Biochemist: The target is a gliding motility-associated C-terminal domain-containing protein from Cyclobacteriaceae: MIVRVTDRDGNTLDKFFEISRFRQDINEIEVFNTFTPDGDGMNDTWGVPEIRFYRGARVQVFERSGERVFYTEDPDVRWDGTYQGKELPVGTYYWVLELRETGETRRGMLNLIRK

The starting antibody Fv, numbered sequentially along each chain, is: VH: QVQLVQSGAEVKKPGSSVKVSCKASGGSLGVHRYSWVRQAPGQGLEWMGWIMPIIGLPNYAQKFQGRVIITADESSNTAYMELNSLKSEDTAVYYCAKSLGYDDNDPYKPLGGGMEIWGQGTMVTVSS VL: DIVLTQTPLSLPVSLGDQASISCRSSQSLLNYFGYNSLHWYLQKPGQSPKLLIYKASNRASGVPDRFSGSGSGTDFTLKISRVEAEDLGVYFCSQDVNPDSITFGAGTKLELK

Modelled complex:
Amino acid sequence: MIVRVTDRDGNTLDKFFEISRFRQDINEIEVFNTFTPDGDGMNDTWGVPEIRFYRGARVQVFERSGERVFYTEDPDVRWDGTYQGKELPVGTYYWVLELRETGETRRGMLNLIRK
Amino acid sequence: QVQLVQSGAEVKKPGSSVKVSCKASGGSLGVHRYSWVRQAPGQGLEWMGWIMPIIGLPNYAQKFQGRVIITADESSNTAYMELNSLKSEDTAVYYCAKSLGYDDNDPYKPLGGGMEIWGQGTMVTVSS
Amino acid sequence: DIVLTQTPLSLPVSLGDQASISCRSSQSLLNYFGYNSLHWYLQKPGQSPKLLIYKASNRASGVPDRFSGSGSGTDFTLKISRVEAEDLGVYFCSQDVNPDSITFGAGTKLELK
């Protein structure tokens, strides 16, 4: 499907769209279990960008007392290891990935490391 | 509102085991933390451990490490606590309790360890 | 383990009185998220405990506004502005600043004179 966008000056841009099926198997999503929010430019954030291919996916991260420290339905939103602007301690956190329409879930540990 | 319904009273001999169930009704087990707390006759409250069923990892009080097994079955919305090698001092009412949680429509609702909903309790009597 | 000390252990009252119950902790209950992990429960005779106050000062759903919680760090207070008959029972404080070691106070029995 081709969509032509014209601005107010008459310039055009053709945008190609491919209608894609959403993926069905939540187990195919790669979820990394470690990140290092230490400001070195490498693995400073954590996310699950592949949720863009799934309908109704959400990602949550919990700390071991049960507080939810991260929540997103947006594949482009990533966690920097903070909660309300405050850096969280190094240690093990728990991620939960859920397809809200089917109730399918995956879960795992997430290691937050600094230096 | 979620309700927690526990299995019935049990009489056990020393050295045996007991497994108490805690069924959630009116909602899924979800992201909630389910704690097990006991109360010996005439005594205060004693925390035994908890589980977050969606994560599936239990956490046990040091006193019960090695004797307690806490599990959850999301398909039946039921949490379980098994206490092994029973002694007479294990005679108590055993409670399951659900902490405050997040639902699908309130991602900003704060969570804490406060135990919002309690089961009715299960009396376990250990005697010869 | 963090020890919670409640005072008094018994609090005789008349209906309509103001009541005040103290919970003191052996360590600070202020957690990394910036709140006090201190909660208050009421257990009426023959019943399960009921959550009244969570995170030191927040009333649980359905709890009347005559109940208020205050304090921070190691010193916490539960107040009942006007005691009613349904308020009688045993009050417990509890902490989970470290979720590996949840503890309770010994309880305060609120009873009629």

Where does it sit?

Structural biologist: On target strands carrying F62, Y94, V96 and R107, and on the loops spanning E63 to R68 and Y83 to L88. Heavy CDR-H2 covers the strands, while light CDR-L1 and CDR-L3 meet the loops. All structures and outcomes here come from a prediction model, so real binding may differ.

Biochemist: What does the first trial, heavy Y102T with light F33P, do?

Structural biologist: Heavy Y102 in CDR-H3 grazes target E67 and R68, and light F33 in CDR-L1 rests against target E63, E67, V69, Y83 and L88. The variant comes out far behind in the prediction and is dropped. No reliable pose emerges. Losing the phenylalanine's broad contact could be responsible, but neither mutation is tested alone.

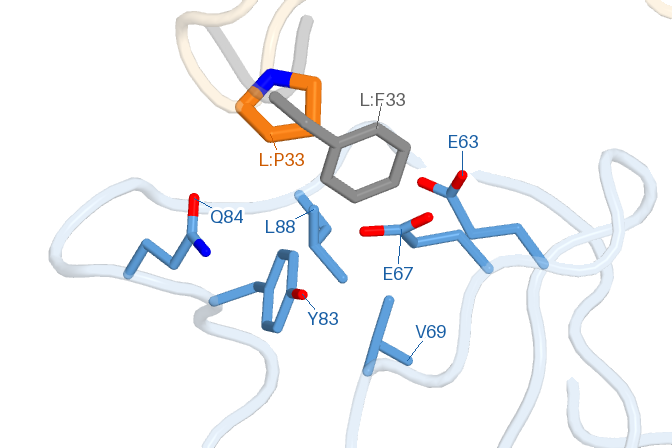
Light F33P near target E63, E67, V69, Y83 and L88, with the old side chain gray, the new one orange and target residues blue. Here and below, any dashes link polar atoms that lie close in one sampled model; a bond that most other predictions lack is treated as absent in the text.

Biochemist: And heavy L111V, in CDR-H3?

Structural biologist: The leucine lies against target E67. Valine makes a poorer predicted binder, so the start remains the running best. It keeps no consistent target contact, and its branching next to the backbone may suit this loop badly.

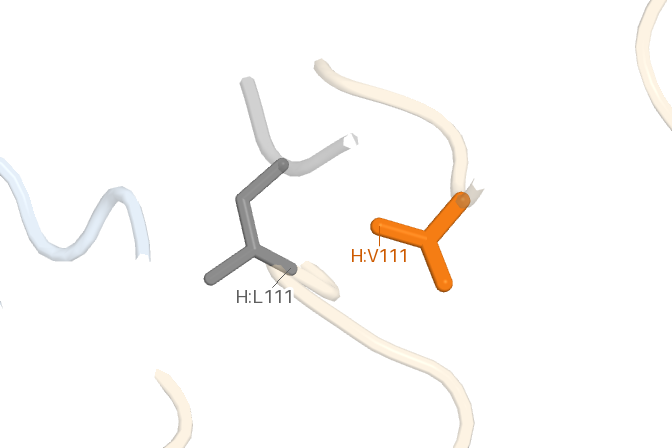
Heavy L111V, with the old binder superimposed on the new pose and no target residue close enough to draw.

Biochemist: What about heavy G56V with light D100S?

Structural biologist: Heavy G56 in CDR-H2 brushes target R107, and light D100 in CDR-L3 forms a salt bridge with target R64. The prediction is about level, and neither is kept. Valine leans on R107, but serine hardly reaches R64, and heavy P53 loses its backbone hydrogen bond to R107. Gains and losses may cancel.

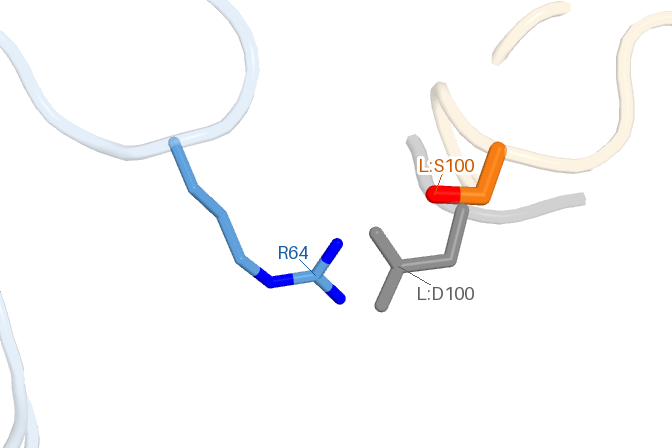
Light D100S beside target R64.

Biochemist: How does heavy L57I fare?

Structural biologist: This CDR-H2 leucine contacts target Y94 and M109. Isoleucine comes out ahead in the prediction, giving a new running best. It retains only Y94, but heavy Y102 now settles against target E67, hydrogen bonding to it and to the backbone of R68. The benefit may therefore come indirectly, through a shift in how the antibody sits.

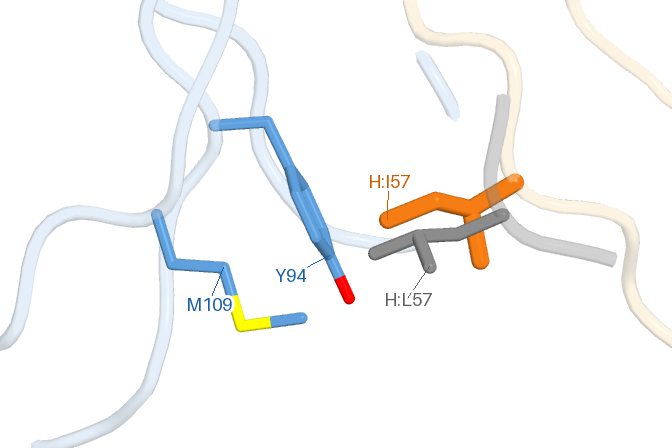
Heavy L57I with target Y94 and M109.

Biochemist: What happens with light P99R?

Structural biologist: The proline, in CDR-L3, sits against target R64 and S65. Arginine falls behind in the prediction, so proline stays. The new side chain forms a salt bridge with target E63 and a hydrogen bond with S65, yet heavy I54 and I55 leave target F62, and heavy Y108 leaves V69. The polar gains apparently fail to repay that lost hydrophobic packing.

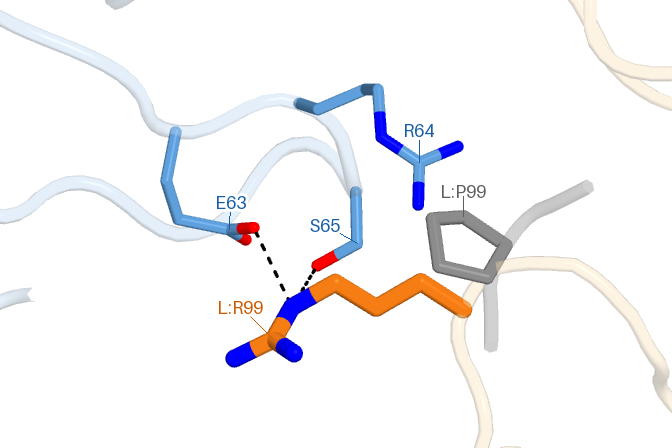
Light P99R with target E63, R64 and S65.

Biochemist: And heavy L111D?

Structural biologist: In the running best, this leucine only skims target E67. The mutant is a poorer predicted binder and is set aside. Aspartate puts a negative charge beside that glutamate, and repulsion plausibly unsettles the interface: heavy I54 and I55 come off target F62, and heavy I57 off Y94.

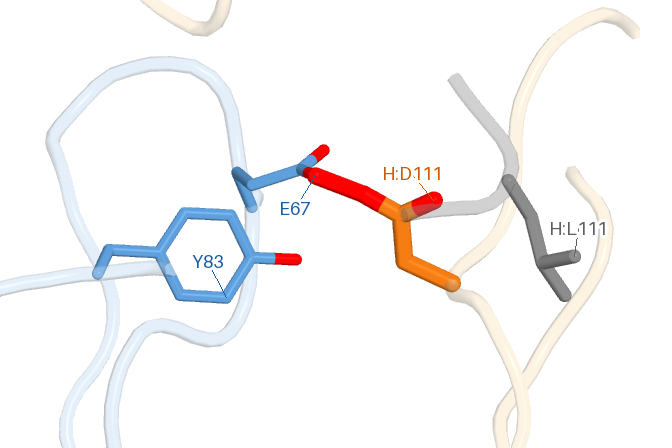
Heavy L111D with target E67 and Y83.

Biochemist: What comes of heavy V31Y/D106N?

Structural biologist: Neither V31 in CDR-H1 nor D106 in CDR-H3 holds a steady target contact at this stage. The pair is a better predicted binder and becomes the running best. Tyrosine lies against target Q60 and F62 and hydrogen bonds to R58, Q60 and E98, while asparagine just grazes R68. A ring tipped with a hydroxyl suits this partly aromatic, partly polar patch, although the mutations' shares cannot be separated. Heavy E74 also loses its salt bridge to target R107.

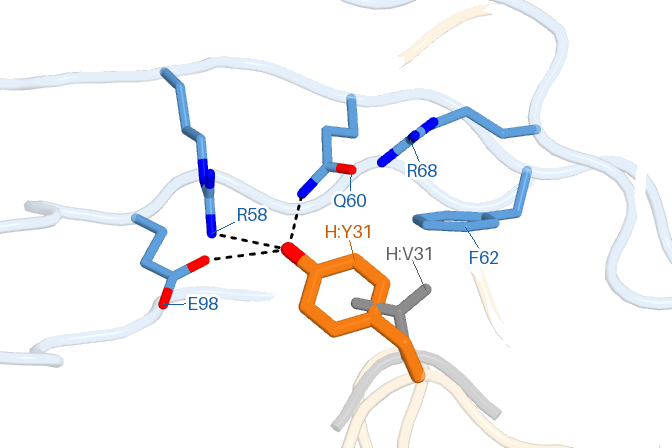
Heavy V31Y with target R58, Q60, F62, R68 and E98.

Biochemist: What does heavy L111S do?

Structural biologist: The leucine now touches target G66 and E67. Serine leaves the prediction essentially unchanged and is not adopted. It scarcely reaches E67, so leucine's packing seems dispensable here. Valine's shape and aspartate's charge may explain their results better than lost bulk, though each was tried in a different background.

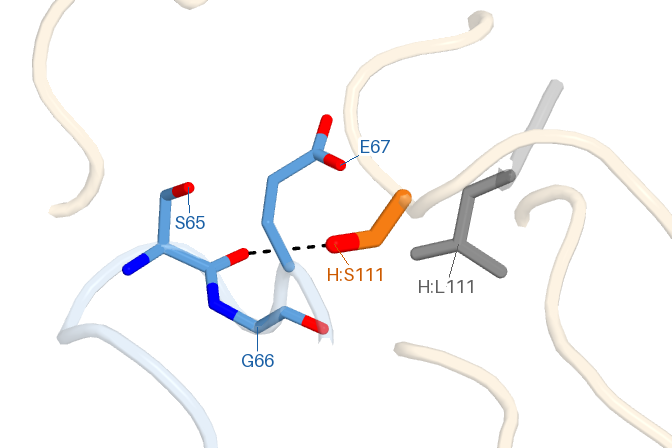
Heavy L111S near target S65, G66 and E67, with the old binder superimposed on the new pose.

Biochemist: And heavy P58I?

Structural biologist: This CDR-H2 proline has no lasting contact with the target. Isoleucine comes out ahead in the prediction and is carried forward. It makes no lasting contact either, while heavy I54 loses target F62 and light D100 loses its salt bridge to R64. The contacts do not explain the gain.

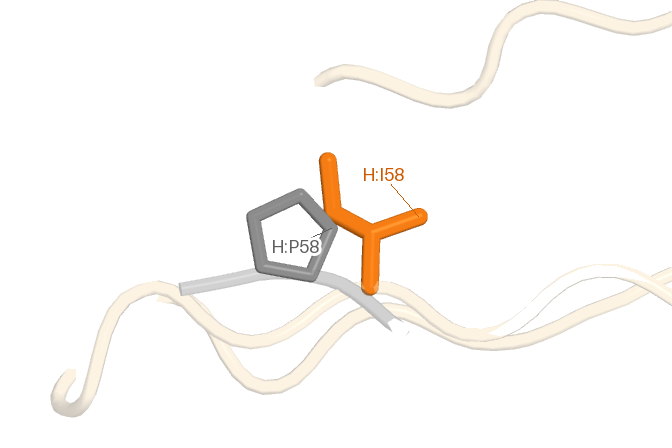
Heavy P58I, with no target residue close enough to draw.

Biochemist: What about heavy E116D?

Structural biologist: The glutamate, in CDR-H3, does not steadily engage the target. The two designs are about even in the prediction, so the running best stands. Aspartate keeps the charge and likewise makes no steady contact. A new backbone hydrogen bond from heavy Y108 to target Y83 brings no evident advantage.

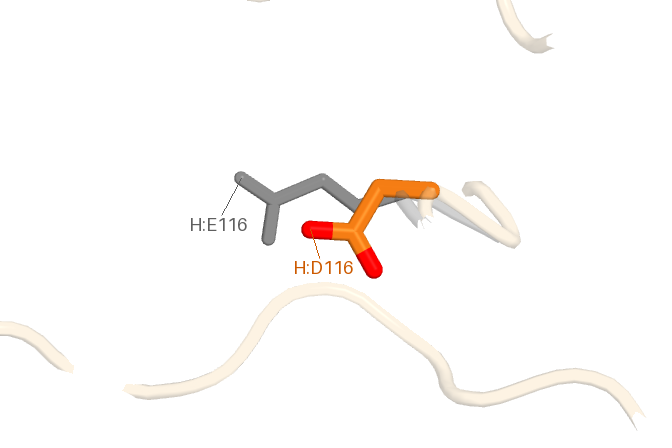
Heavy E116D, with no target residue near enough to show.

Biochemist: How does heavy I54Y/I55L/L111G turn out?

Structural biologist: In CDR-H2, I54 covers target V96 and hydrogen bonds through its backbone to R107, while I55 contacts F62 and Y94. Heavy L111 rests on target E67. This combination is a poorer predicted binder and is discarded. Tyrosine keeps the backbone bond but lies against R107 instead of V96, leucine holds only F62, and glycine hardly meets E67. Heavy M52 also leaves target F62, and heavy D104 nears the like-charged target E98. A looser fit on the hydrophobic strands is a plausible cause, but no single mutation can be blamed.

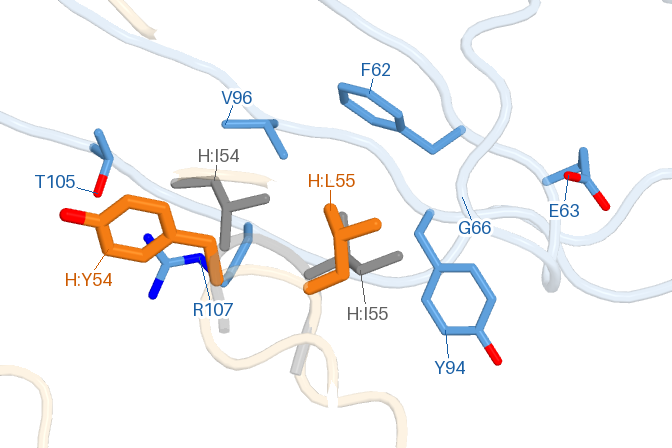
Heavy I54Y/I55L with target F62, E63, G66, Y94, V96, T105 and R107.

Biochemist: And heavy G56D/D103Q?

Structural biologist: G56 lightly touches target R107, as D103 in CDR-H3 does target R68. Together the mutations come out ahead in the prediction, and both join the running best. Aspartate still only brushes R107, and glutamine has no steady contact. Heavy G112 gains a backbone hydrogen bond to target E67, while heavy D104 loses a salt bridge to R58 and heavy P107 a backbone bond to R68. CDR-H3 may be resettling, but the contacts give no clear reason.

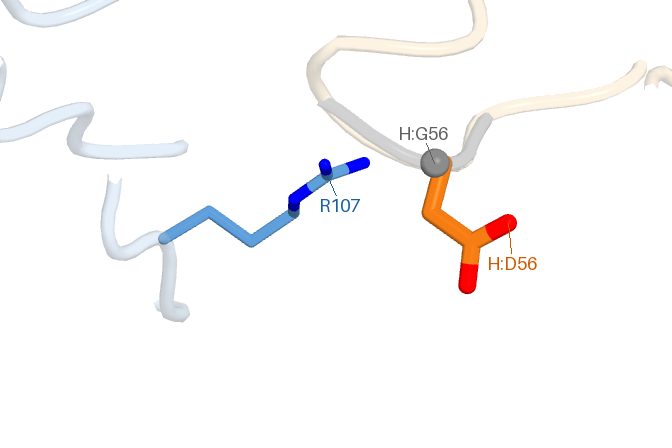
Heavy G56D beside target R107.

Biochemist: What does light S37Y/N58D/D96G do?

Structural biologist: These residues lie in CDR-L1, CDR-L2 and CDR-L3 respectively, and none consistently touches the target. The result is a better predicted binder, which takes over as the running best. Tyrosine reaches target E67 with a hydrogen bond, while the other new residues remain out of contact. Heavy P110 now nestles against target E67 and Y83, and light F33 trades target E63 for Q84, though light Y32 slips off L88 and P89. A hydroxyl donor suits the glutamate and may help, but it is not tested alone.

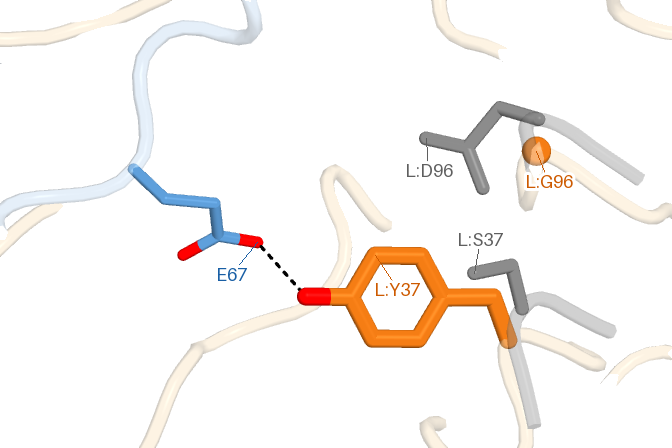
Light S37Y/D96G with target E67.

Biochemist: And heavy N59A/P110E?

Structural biologist: N59 in CDR-H2 grazes target R64, and P110 in CDR-H3 has those contacts with target E67 and Y83. The variant lands far behind in the prediction and is not kept. Alanine still grazes R64, while glutamate gives up Y83 and lies against G66 and E67. Heavy W50 leaves target S65 and light F33 leaves Q84, although light D100 regains its salt bridge to R64. Acid beside acid, and the loss of proline's rigidity, could explain this, but N59A may contribute.

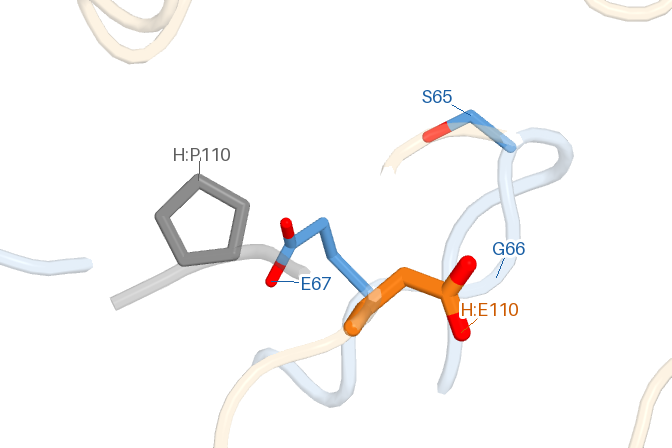
Heavy P110E near target S65, G66 and E67, with the old binder superimposed on the new pose.

Biochemist: Which design is best overall?

Structural biologist: The one carrying heavy V31Y/G56D/L57I/P58I/D103Q/D106N and light S37Y/N58D/D96G. It is a far better predicted binder than the start, with a confidently modelled interface: VH: QVQLVQSGAEVKKPGSSVKVSCKASGGSLGYHRYSWVRQAPGQGLEWMGWIMPIIDIINYAQKFQGRVIITADESSNTAYMELNSLKSEDTAVYYCAKSLGYQDNNPYKPLGGGMEIWGQGTMVTVSS VL: DIVLTQTPLSLPVSLGDQASISCRSSQSLLNYFGYNYLHWYLQKPGQSPKLLIYKASDRASGVPDRFSGSGSGTDFTLKISRVEAEDLGVYFCSQGVNPDSITFGAGTKLELK

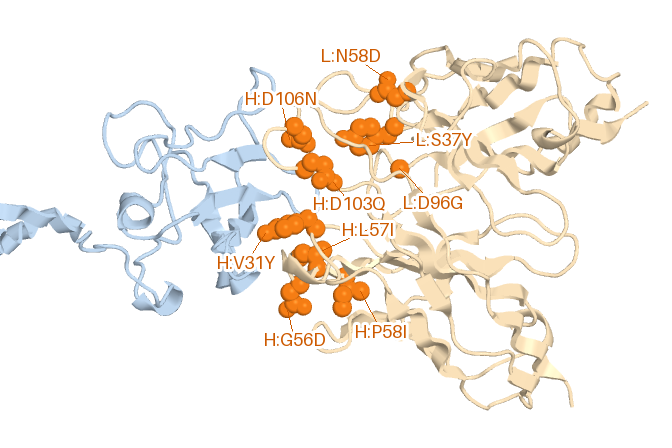
The final complex, with the target pale blue, the binder pale orange and side chains that differ from the start as orange spheres.

Biochemist: So what does this target want from a binder?

Structural biologist: The predictions favor hydrophobic side chains over target F62, Y94 and V96, supplied by heavy M52, I54, I55 and I57, with a tyrosine at heavy 31 reaching the polar rim at Q60 and E98. Target R107 takes a backbone hydrogen bond from heavy P53 and a salt bridge from heavy E74.

Around target E67, they favor neutral hydrogen bond donors: heavy Y102, light Y37 and the backbone of heavy L111 and G112. The favored designs also keep an aromatic ring at light 33 against target Y83 and L88, and prolines at heavy 110 and light 99.

The predictions disfavor acidic side chains next to target E67, valine at heavy 111, and new salt bridges that come at the cost of packing on target F62.